# Mutations in a nanobody modeled against a protein from an uncultured bacterium

## The starting design

The starting design is a 124-residue nanobody that meets its target mainly through the CDR1 and CDR3 loops. The target is a protein, or possibly one domain of a protein, from the uncultured bacterium genome assembly Metasoil_fosmids_resub. All complexes are modeled, and all binding outcomes are predictions drawn from those models.

Target sequence: MSGRKFQIVVLDRGFVYAGHVAIEGDWVDIEDAINLRYWGTTRGLGQLALEGPTDGTKIDRVGHVRAPIRALISLIDTREESWTQS

Starting binder sequence: QVQLVESGGGLVQTGDSLRLSCAASGRTFHLFAMGWFRQAPGKERELVAAINNKGKNTYYADFAKGRFTISRDNAKNMLYLRMSSLKPEDTAVYYCAASSDRDPRKVKADDVYWGQGTQVTVSS

Backbone model:
């Protein structure tokens, strides 16, 4: 699990998670995953990645998510300081 | 899966103070608003206090104002409730909760992840 980055994960069918991501064989493995239920943004996922959650962002705790790699649409790097304690 | 663990409950006397703690696991604690709820026998769980993910904005139920203080330590993944001037009507199971809504004023029982609870009993 060392070396994982905190990333936004877009999966097939529009599922969007964030968490500590690794690619392990044919699987996307997400630790400490949250579901991004409502983004709460005016400029989409790019805003969320670079500026972090807003007051309108609604998240669900999921825990550990595994998805087939073929379901992966994109991994979006986050700006670390925007997702840590402000 | 329960990843919130409360502690610090017990039997105390009217007028005493007590500090409840809630330990959270994982690396995303700092993304959630948090709350304390309580449930007396035969009653529904009611919000006591809530705090936003950054620890800067709080909300208190009327019965808690002036007596209870919610706080958090994101570096240690801890949520706290300091209760003072305790009364018999404060007797309840107290629950730590992680809110899907980040606004402490909108923390509601139907949209949280629950801890296991800790009993607080206040005798006269």
């Amino acid at each position: 699990m060392s070396g994982r980055k905190f990333q936004i994960v877009v999966l097939d069918r529009g599922f969007v998670y964030a968490g500590h991501v690794a690619i392990e064989g044919d699987w996307v493995d997400i630790e400490d995953a949250i579901n991004l239920r409502y983004w709460g943004t005016t400029r989409g996922l790019g805003q969320l990645a670079l500026e972090g959650p807003t007051d309108g962002t609604k998240i669900d705790r999921v825990g550990h998510v595994r998805a087939p790699i073929r379901a992966l649409i994109s991994l979006i790097d986050t700006r670390e300081e925007s997702w840590t304690q402000s | 899966q329960v990843q919130l663990v409360e502690s610090g409950g017990g039997l105390v006397q009217t007028g005493d103070s007590l500090r409840l703690s809630c330990a959270a696991s994982g690396r995303t604690f700092h993304l959630f608003a948090m709350g304390w709820f309580r449930q007396a026998p035969g009653k529904e769980r009611e919000l006591v206090a809530a705090i936003n993910n950054k620890g800067k904005n709080t909300y208190y139920a009327d019965f808690a104002k002036g007596r209870f203080t919610i706080s958090r330590d994101n570096a240690k993944n801890m949520l706290y409730l300091r209760m003072s001037s305790l009364k018999p009507e404060d007797t309840a199971v107290y629950y730590c909760a992680a809110s899907s809504d980040r606004d402490p004023r909108k923390v509601k029982a139907d949209d949280v992840y629950w801890g296991q609870g800790t009993q607080v009993t206040v005798s006269s």

Numbering is sequential along each chain and follows no antibody scheme. In CDR1, binder Arg27 forms salt bridges with target Glu31 and Asp32, binder His30 and Leu31 meet the helix around target Trp83, and binder Phe32 rests on the strand residues Ile34, Ile59, Asp60 and Arg61. CDR3 follows the target from Pro53 to Arg61, with binder Asp111 pairing with target Arg37 and Lys58.

Each design is compared with its parent, the best design so far. Mutations carry forward only when a design becomes the new parent.

## F32Y

With F32Y in CDR1, predicted binding deteriorates sharply versus the parent. Binder Phe32 lies against target Ile34, Ile59, Asp60 and Arg61, whereas the tyrosine design has no reliable pose. This partly hydrophobic surface may offer neither room nor a partner for the added hydroxyl.

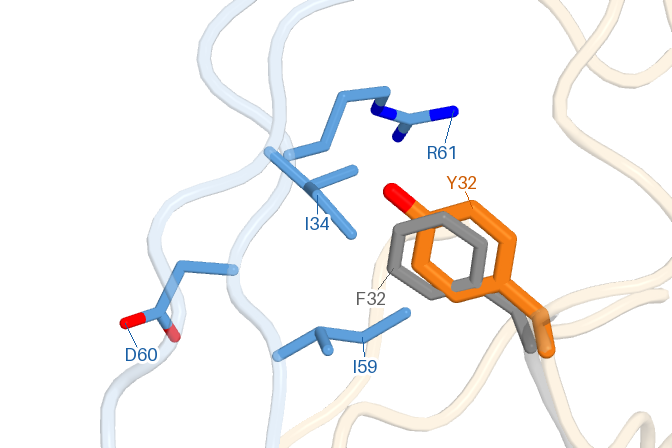
F32Y beside target Ile34, Ile59, Asp60 and Arg61, with the old side chain gray, the new one orange and target residues blue. The close-ups each come from a single predicted structure, whose polar contacts are dashed; the text follows the consensus of the predictions, so the two can differ.

## R27L and T28K

Computed for R27L with T28K, both in CDR1: much weaker binding. In the parent, Arg27 pairs with target Glu31 and Asp32, and Thr28 touches target Asp32 and Ile34. The new design cannot be placed with confidence. Leucine cannot form salt bridges and lysine may crowd its neighbors, but the effects cannot be separated.

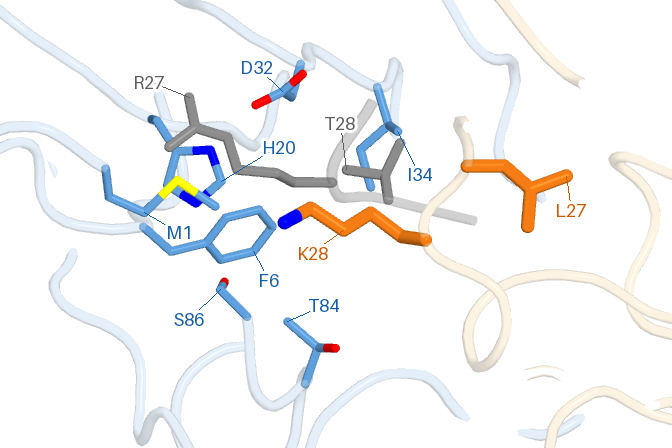
R27L and T28K near target His20, Asp32 and Ile34.

## R102H

CDR3 is altered by R102H, and the binder's predicted grip loosens greatly. Binder Arg102 contacts target Pro53 and Thr57 and hydrogen-bonds to the Thr54 backbone. Histidine yields no dependable pose, perhaps because its rigid ring fits this loop poorly.

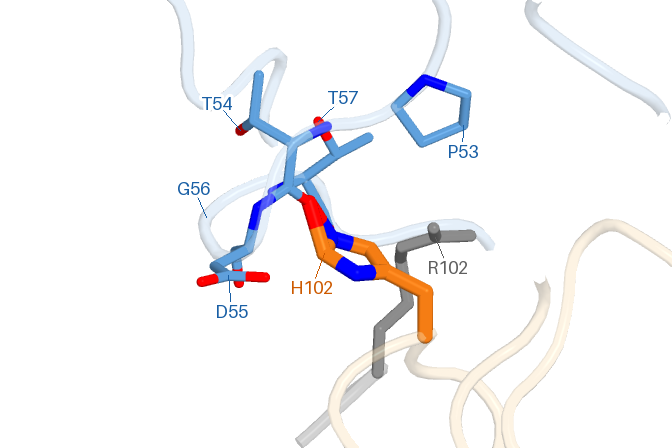
R102H at the target loop from Pro53 to Thr57.

## R102N

The R102N design may well bind more tightly than the parent, according to the prediction. Binder Asn102 keeps the bond to the target's Thr54 backbone, trades contact with Pro53 for Asp55, and pairs backbone to backbone with Thr57. A compact amide may let CDR3 settle closer to this loop. Elsewhere, binder Leu31 gains target Phe6 and Ile34, while binder Ser100 loses its bond to target Arg37. This design becomes the parent.

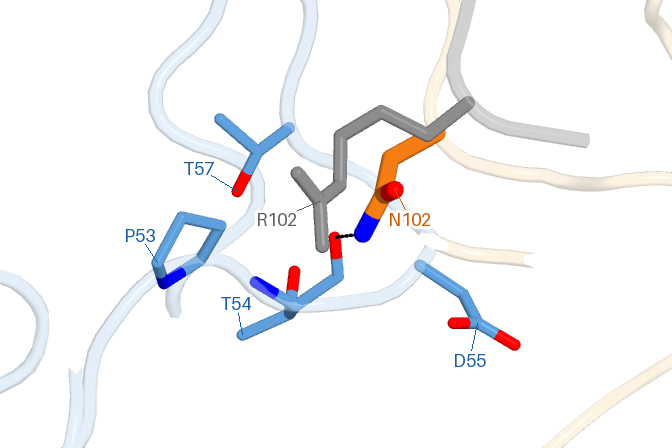
R102N with target Pro53, Thr54, Asp55 and Thr57.

## L31I

If we introduce L31I in CDR1, we expect looser binding. Binder Leu31 touches target Phe6, Ile34 and Trp83, and isoleucine keeps all but Phe6. That loss need not be the cause, since branching close to the backbone could also strain CDR1.

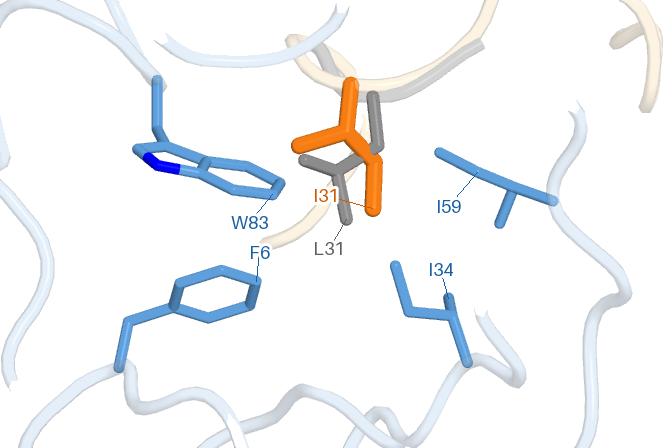
L31I among target Phe6, Ile34 and Trp83.

## S100P and P104A

Engagement of the target by the CDR3 design carrying S100P and P104A is predicted to wane steeply. Binder Ser100 bonds to the backbone of target Ile59 through both its own backbone and its hydroxyl, while Pro104 only grazes target Asp55. No reliable pose emerges. Proline lacks both the hydroxyl and a backbone NH, which makes S100P the likelier cause, though it is not isolated.

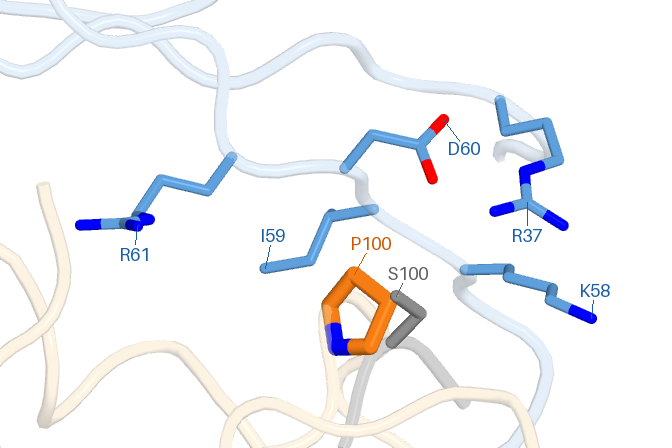
S100P overlaid on the parent's pose, near target Lys58, Ile59 and Asp60.

## K56R and N102S

With K56R in CDR2 and N102S in CDR3, predicted binding falls far below the parent's. Binder Lys56 only brushes target Gln85 and Ser86, whereas Asn102 bonds to the backbone of target Thr54 and Thr57. The new complex is too uncertain to interpret. Serine may be too short to reach Thr54, but K56R could also contribute.

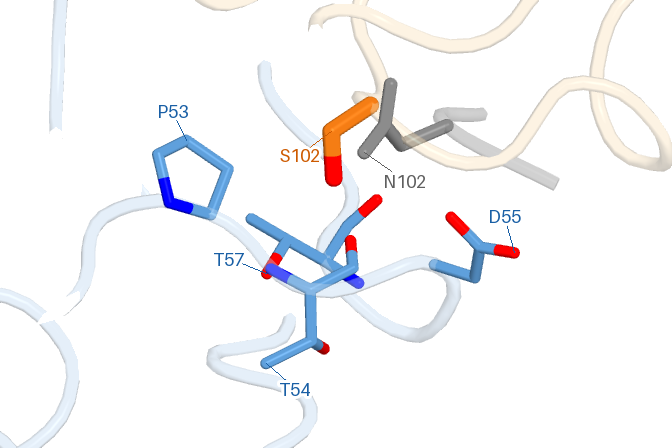
N102S overlaid on the parent's pose, beside target Thr54, Asp55 and Thr57.

## F32I and K54L

Computed for F32I in CDR1 with K54L in CDR2: weaker binding. Binder Ile32 keeps target Ile59 and Arg61 but loses Ile34, which the phenyl ring reaches. Binder Leu54 touches target Ser86 and cannot make the lysine's hydrogen bonds to the backbone of Glu51 and Ser82. Either loss could account for the decline.

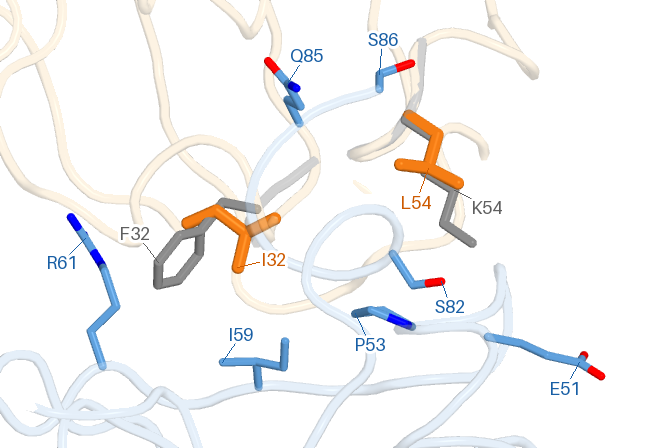
F32I and K54L with target Glu51, Ile59, Arg61, Ser82 and Ser86.

## L31W

The mutation L31W alters CDR1, and the modeled grip slackens. Tryptophan touches the same target residues as leucine, Phe6, Ile34 and Trp83. Binder His30 loses its packing with target Trp83, although binder Lys54 gains a backbone bond to target Ser86. The large ring may displace its neighbor without adding useful contact.

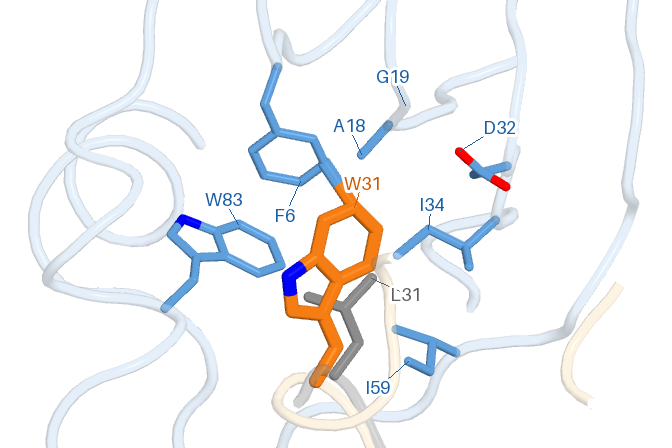
L31W among target Phe6, Ile34 and Trp83.

## R27K

Taken alone, R27K in CDR1 is predicted to bind about as tightly as the parent. Lysine still touches target Asp32 but gives up the arginine's salt bridges to Glu31 and Asp32 and its hydrogen bond to His20. The contacts do not explain the tolerance, though a positive charge near the acidic pair may suffice. The parent keeps Arg27.

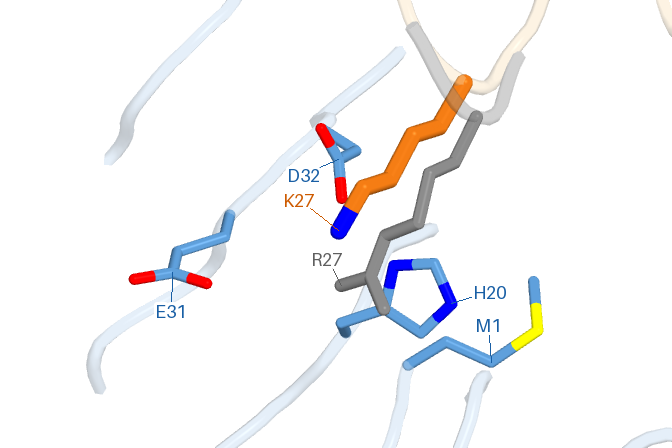
R27K near target His20, Glu31 and Asp32.

## F32I and D103R

If we introduce F32I in CDR1 and D103R in CDR3, the expected result is looser binding, and the pose is uncertain. In the parent, Phe32 covers target Ile34, Ile59 and Arg61, and Asp103 pairs backbone to backbone with target Asp55. Both designs containing F32I fare worse, which suggests that the ring matters, but neither tests it alone.

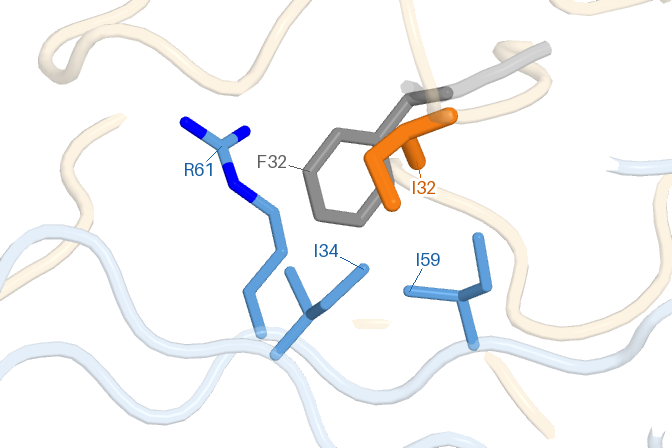
F32I with target Ile34, Ile59 and Arg61.

## L31S

Engagement of the target by the L31S design is predicted to intensify. Serine keeps only Trp83 of the leucine's target partners, releasing Phe6 and Ile34. Binder Thr28 and His30 now reach target Phe6, and Thr28 bonds to the backbone of target Asp32. A small side chain apparently lets the rest of CDR1 seat better than leucine, isoleucine or tryptophan does. This design becomes the parent.

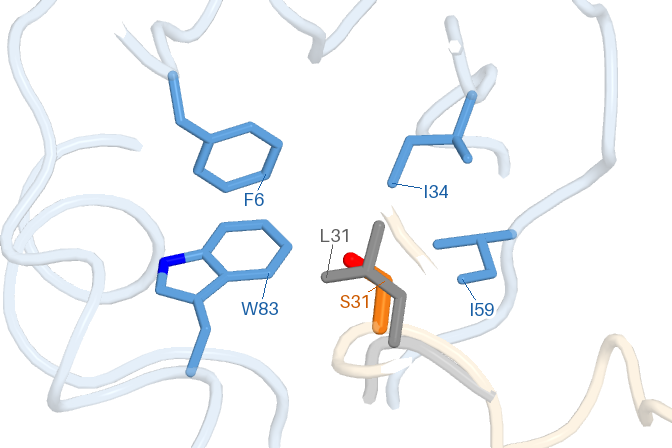
L31S near target Phe6, Ile34 and Trp83.

## H30R

With H30R in CDR1, predicted binding deteriorates markedly. Binder His30 lies against target Phe6, Trp83 and Thr84 and hydrogen-bonds to Glu80. Arginine keeps Thr84 and bonds to the backbone of Glu81 and Thr84, but leaves the aromatic residues. Binder Arg27 also loses its salt bridge to target Glu31. The new bonds seem a poor exchange for the ring's fit.

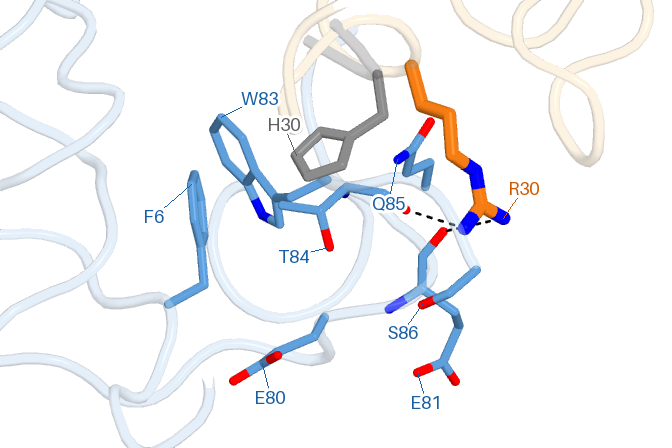
H30R with target Phe6, Glu80, Glu81, Trp83 and Thr84.

## R27K and D101Q

Computed for R27K in CDR1 with D101Q in CDR3: far weaker binding. Binder Lys27 stays against target His20 and Asp32 but lacks the salt bridges. Binder residue 101 only skims target Asp55, Thr57 and Lys58, before and after. Because R27K alone is neutral in an earlier parent, suspicion falls on removing the negative charge near target Lys58, although the combination could be responsible.

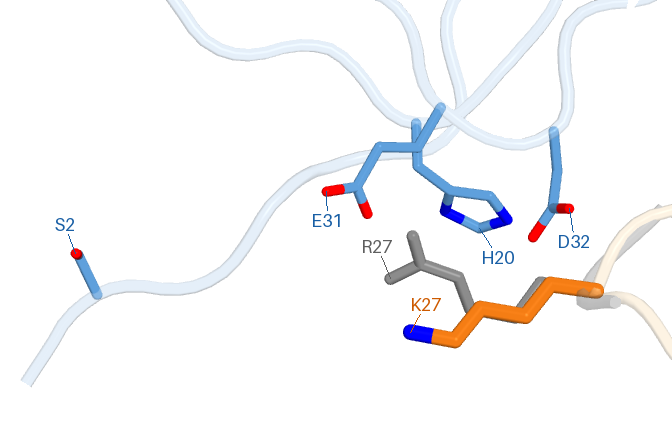
R27K beside target His20, Glu31 and Asp32.

## S100Y

CDR3 is altered by S100Y, and the predicted grip is greatly loosened. Binder Ser100 is hydrogen-bonded to the backbone of target Ile59, while the tyrosine design finds no trustworthy pose. So close an approach to a strand probably needs a small hydroxyl side chain, which neither tyrosine nor proline supplies.

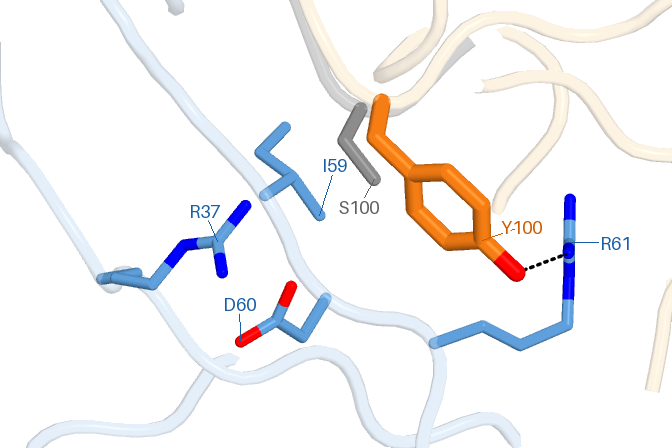
S100Y near target Arg37, Ile59, Asp60 and Arg61.

## H30T

On its own, H30T in CDR1 may well bind far less tightly than the parent, by prediction. Its placement is unreliable, so its contacts are unknown. Like arginine, threonine presumably cannot replace a ring that both lies against target Phe6 and Trp83 and bonds to Glu80.

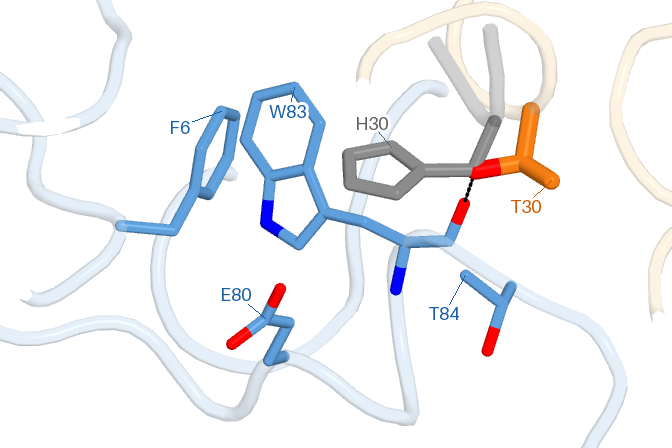
H30T with target Phe6, Glu80, Trp83 and Thr84.

## Y113F

If we introduce Y113F in CDR3, we expect tighter binding. Phenylalanine keeps the tyrosine's contact with target Arg61 and drops its hydrogen bond to that residue's backbone. The contacts do not explain the gain, though the hydroxyl may cost more to desolvate than its bond returns. This design becomes the parent.

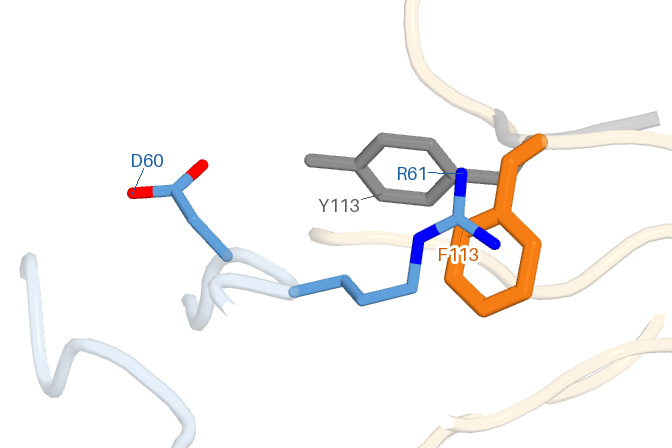
Y113F beside target Asp60 and Arg61.

## N53S and N57R

Engagement of the target by the CDR2 design carrying N53S and N57R is predicted to strengthen. Binder Arg57 replaces the asparagine's hydrogen bond to target Asp55 with a salt bridge. Binder Ser53 draws back from target Pro53 and gives up a bond to the Trp83 backbone, to which binder His30 now bonds while leaving target Glu80. The charge pair is a plausible source of the gain, but neither mutation is tested alone. Both are kept.

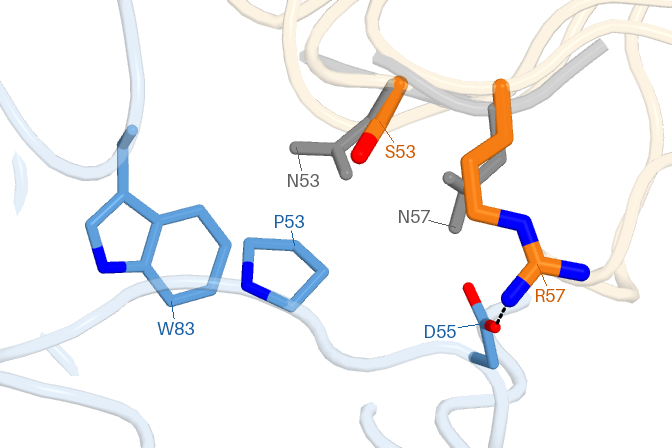
N53S and N57R with target Pro53, Asp55 and Trp83.

## The final design

The best design carries L31S, N53S, N57R, R102N and Y113F. Its interface is modeled with confidence, and its predicted binding is far better than that of the starting design.

Final binder sequence: QVQLVESGGGLVQTGDSLRLSCAASGRTFHSFAMGWFRQAPGKERELVAAINSKGKRTYYADFAKGRFTISRDNAKNMLYLRMSSLKPEDTAVYYCAASSDNDPRKVKADDVFWGQGTQVTVSS

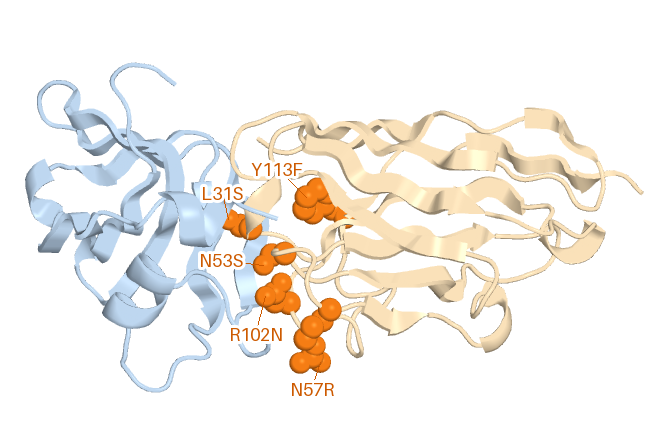
The final complex, with the target pale blue, the binder pale orange and side chains that differ from the start as orange spheres.

## What this target wants from a binder

In CDR1, the predictions favor histidine at position 30 against target Phe6 and Trp83, a small serine at 31, and phenylalanine at 32 over target Ile34 and Ile59. Position 27 appears to suit a positive charge facing target Glu31 and Asp32.

In CDR3, they favor backbone pairing with the target, supported by serine at 100 beside Ile59 and asparagine at 102 beside Thr54 and Thr57. Phenylalanine at 113 suits target Arg61. With less direct support, they favor aspartates at 101 and 111 facing target Lys58 and Arg37 and, in CDR2, lysine at 54 near the target's Glu51 backbone and arginine at 57 opposite Asp55.

They disfavor bulk at binder positions 31 and 100, arginine or threonine at 30, histidine at 102, and a hydroxyl on the rings at 32 and 113.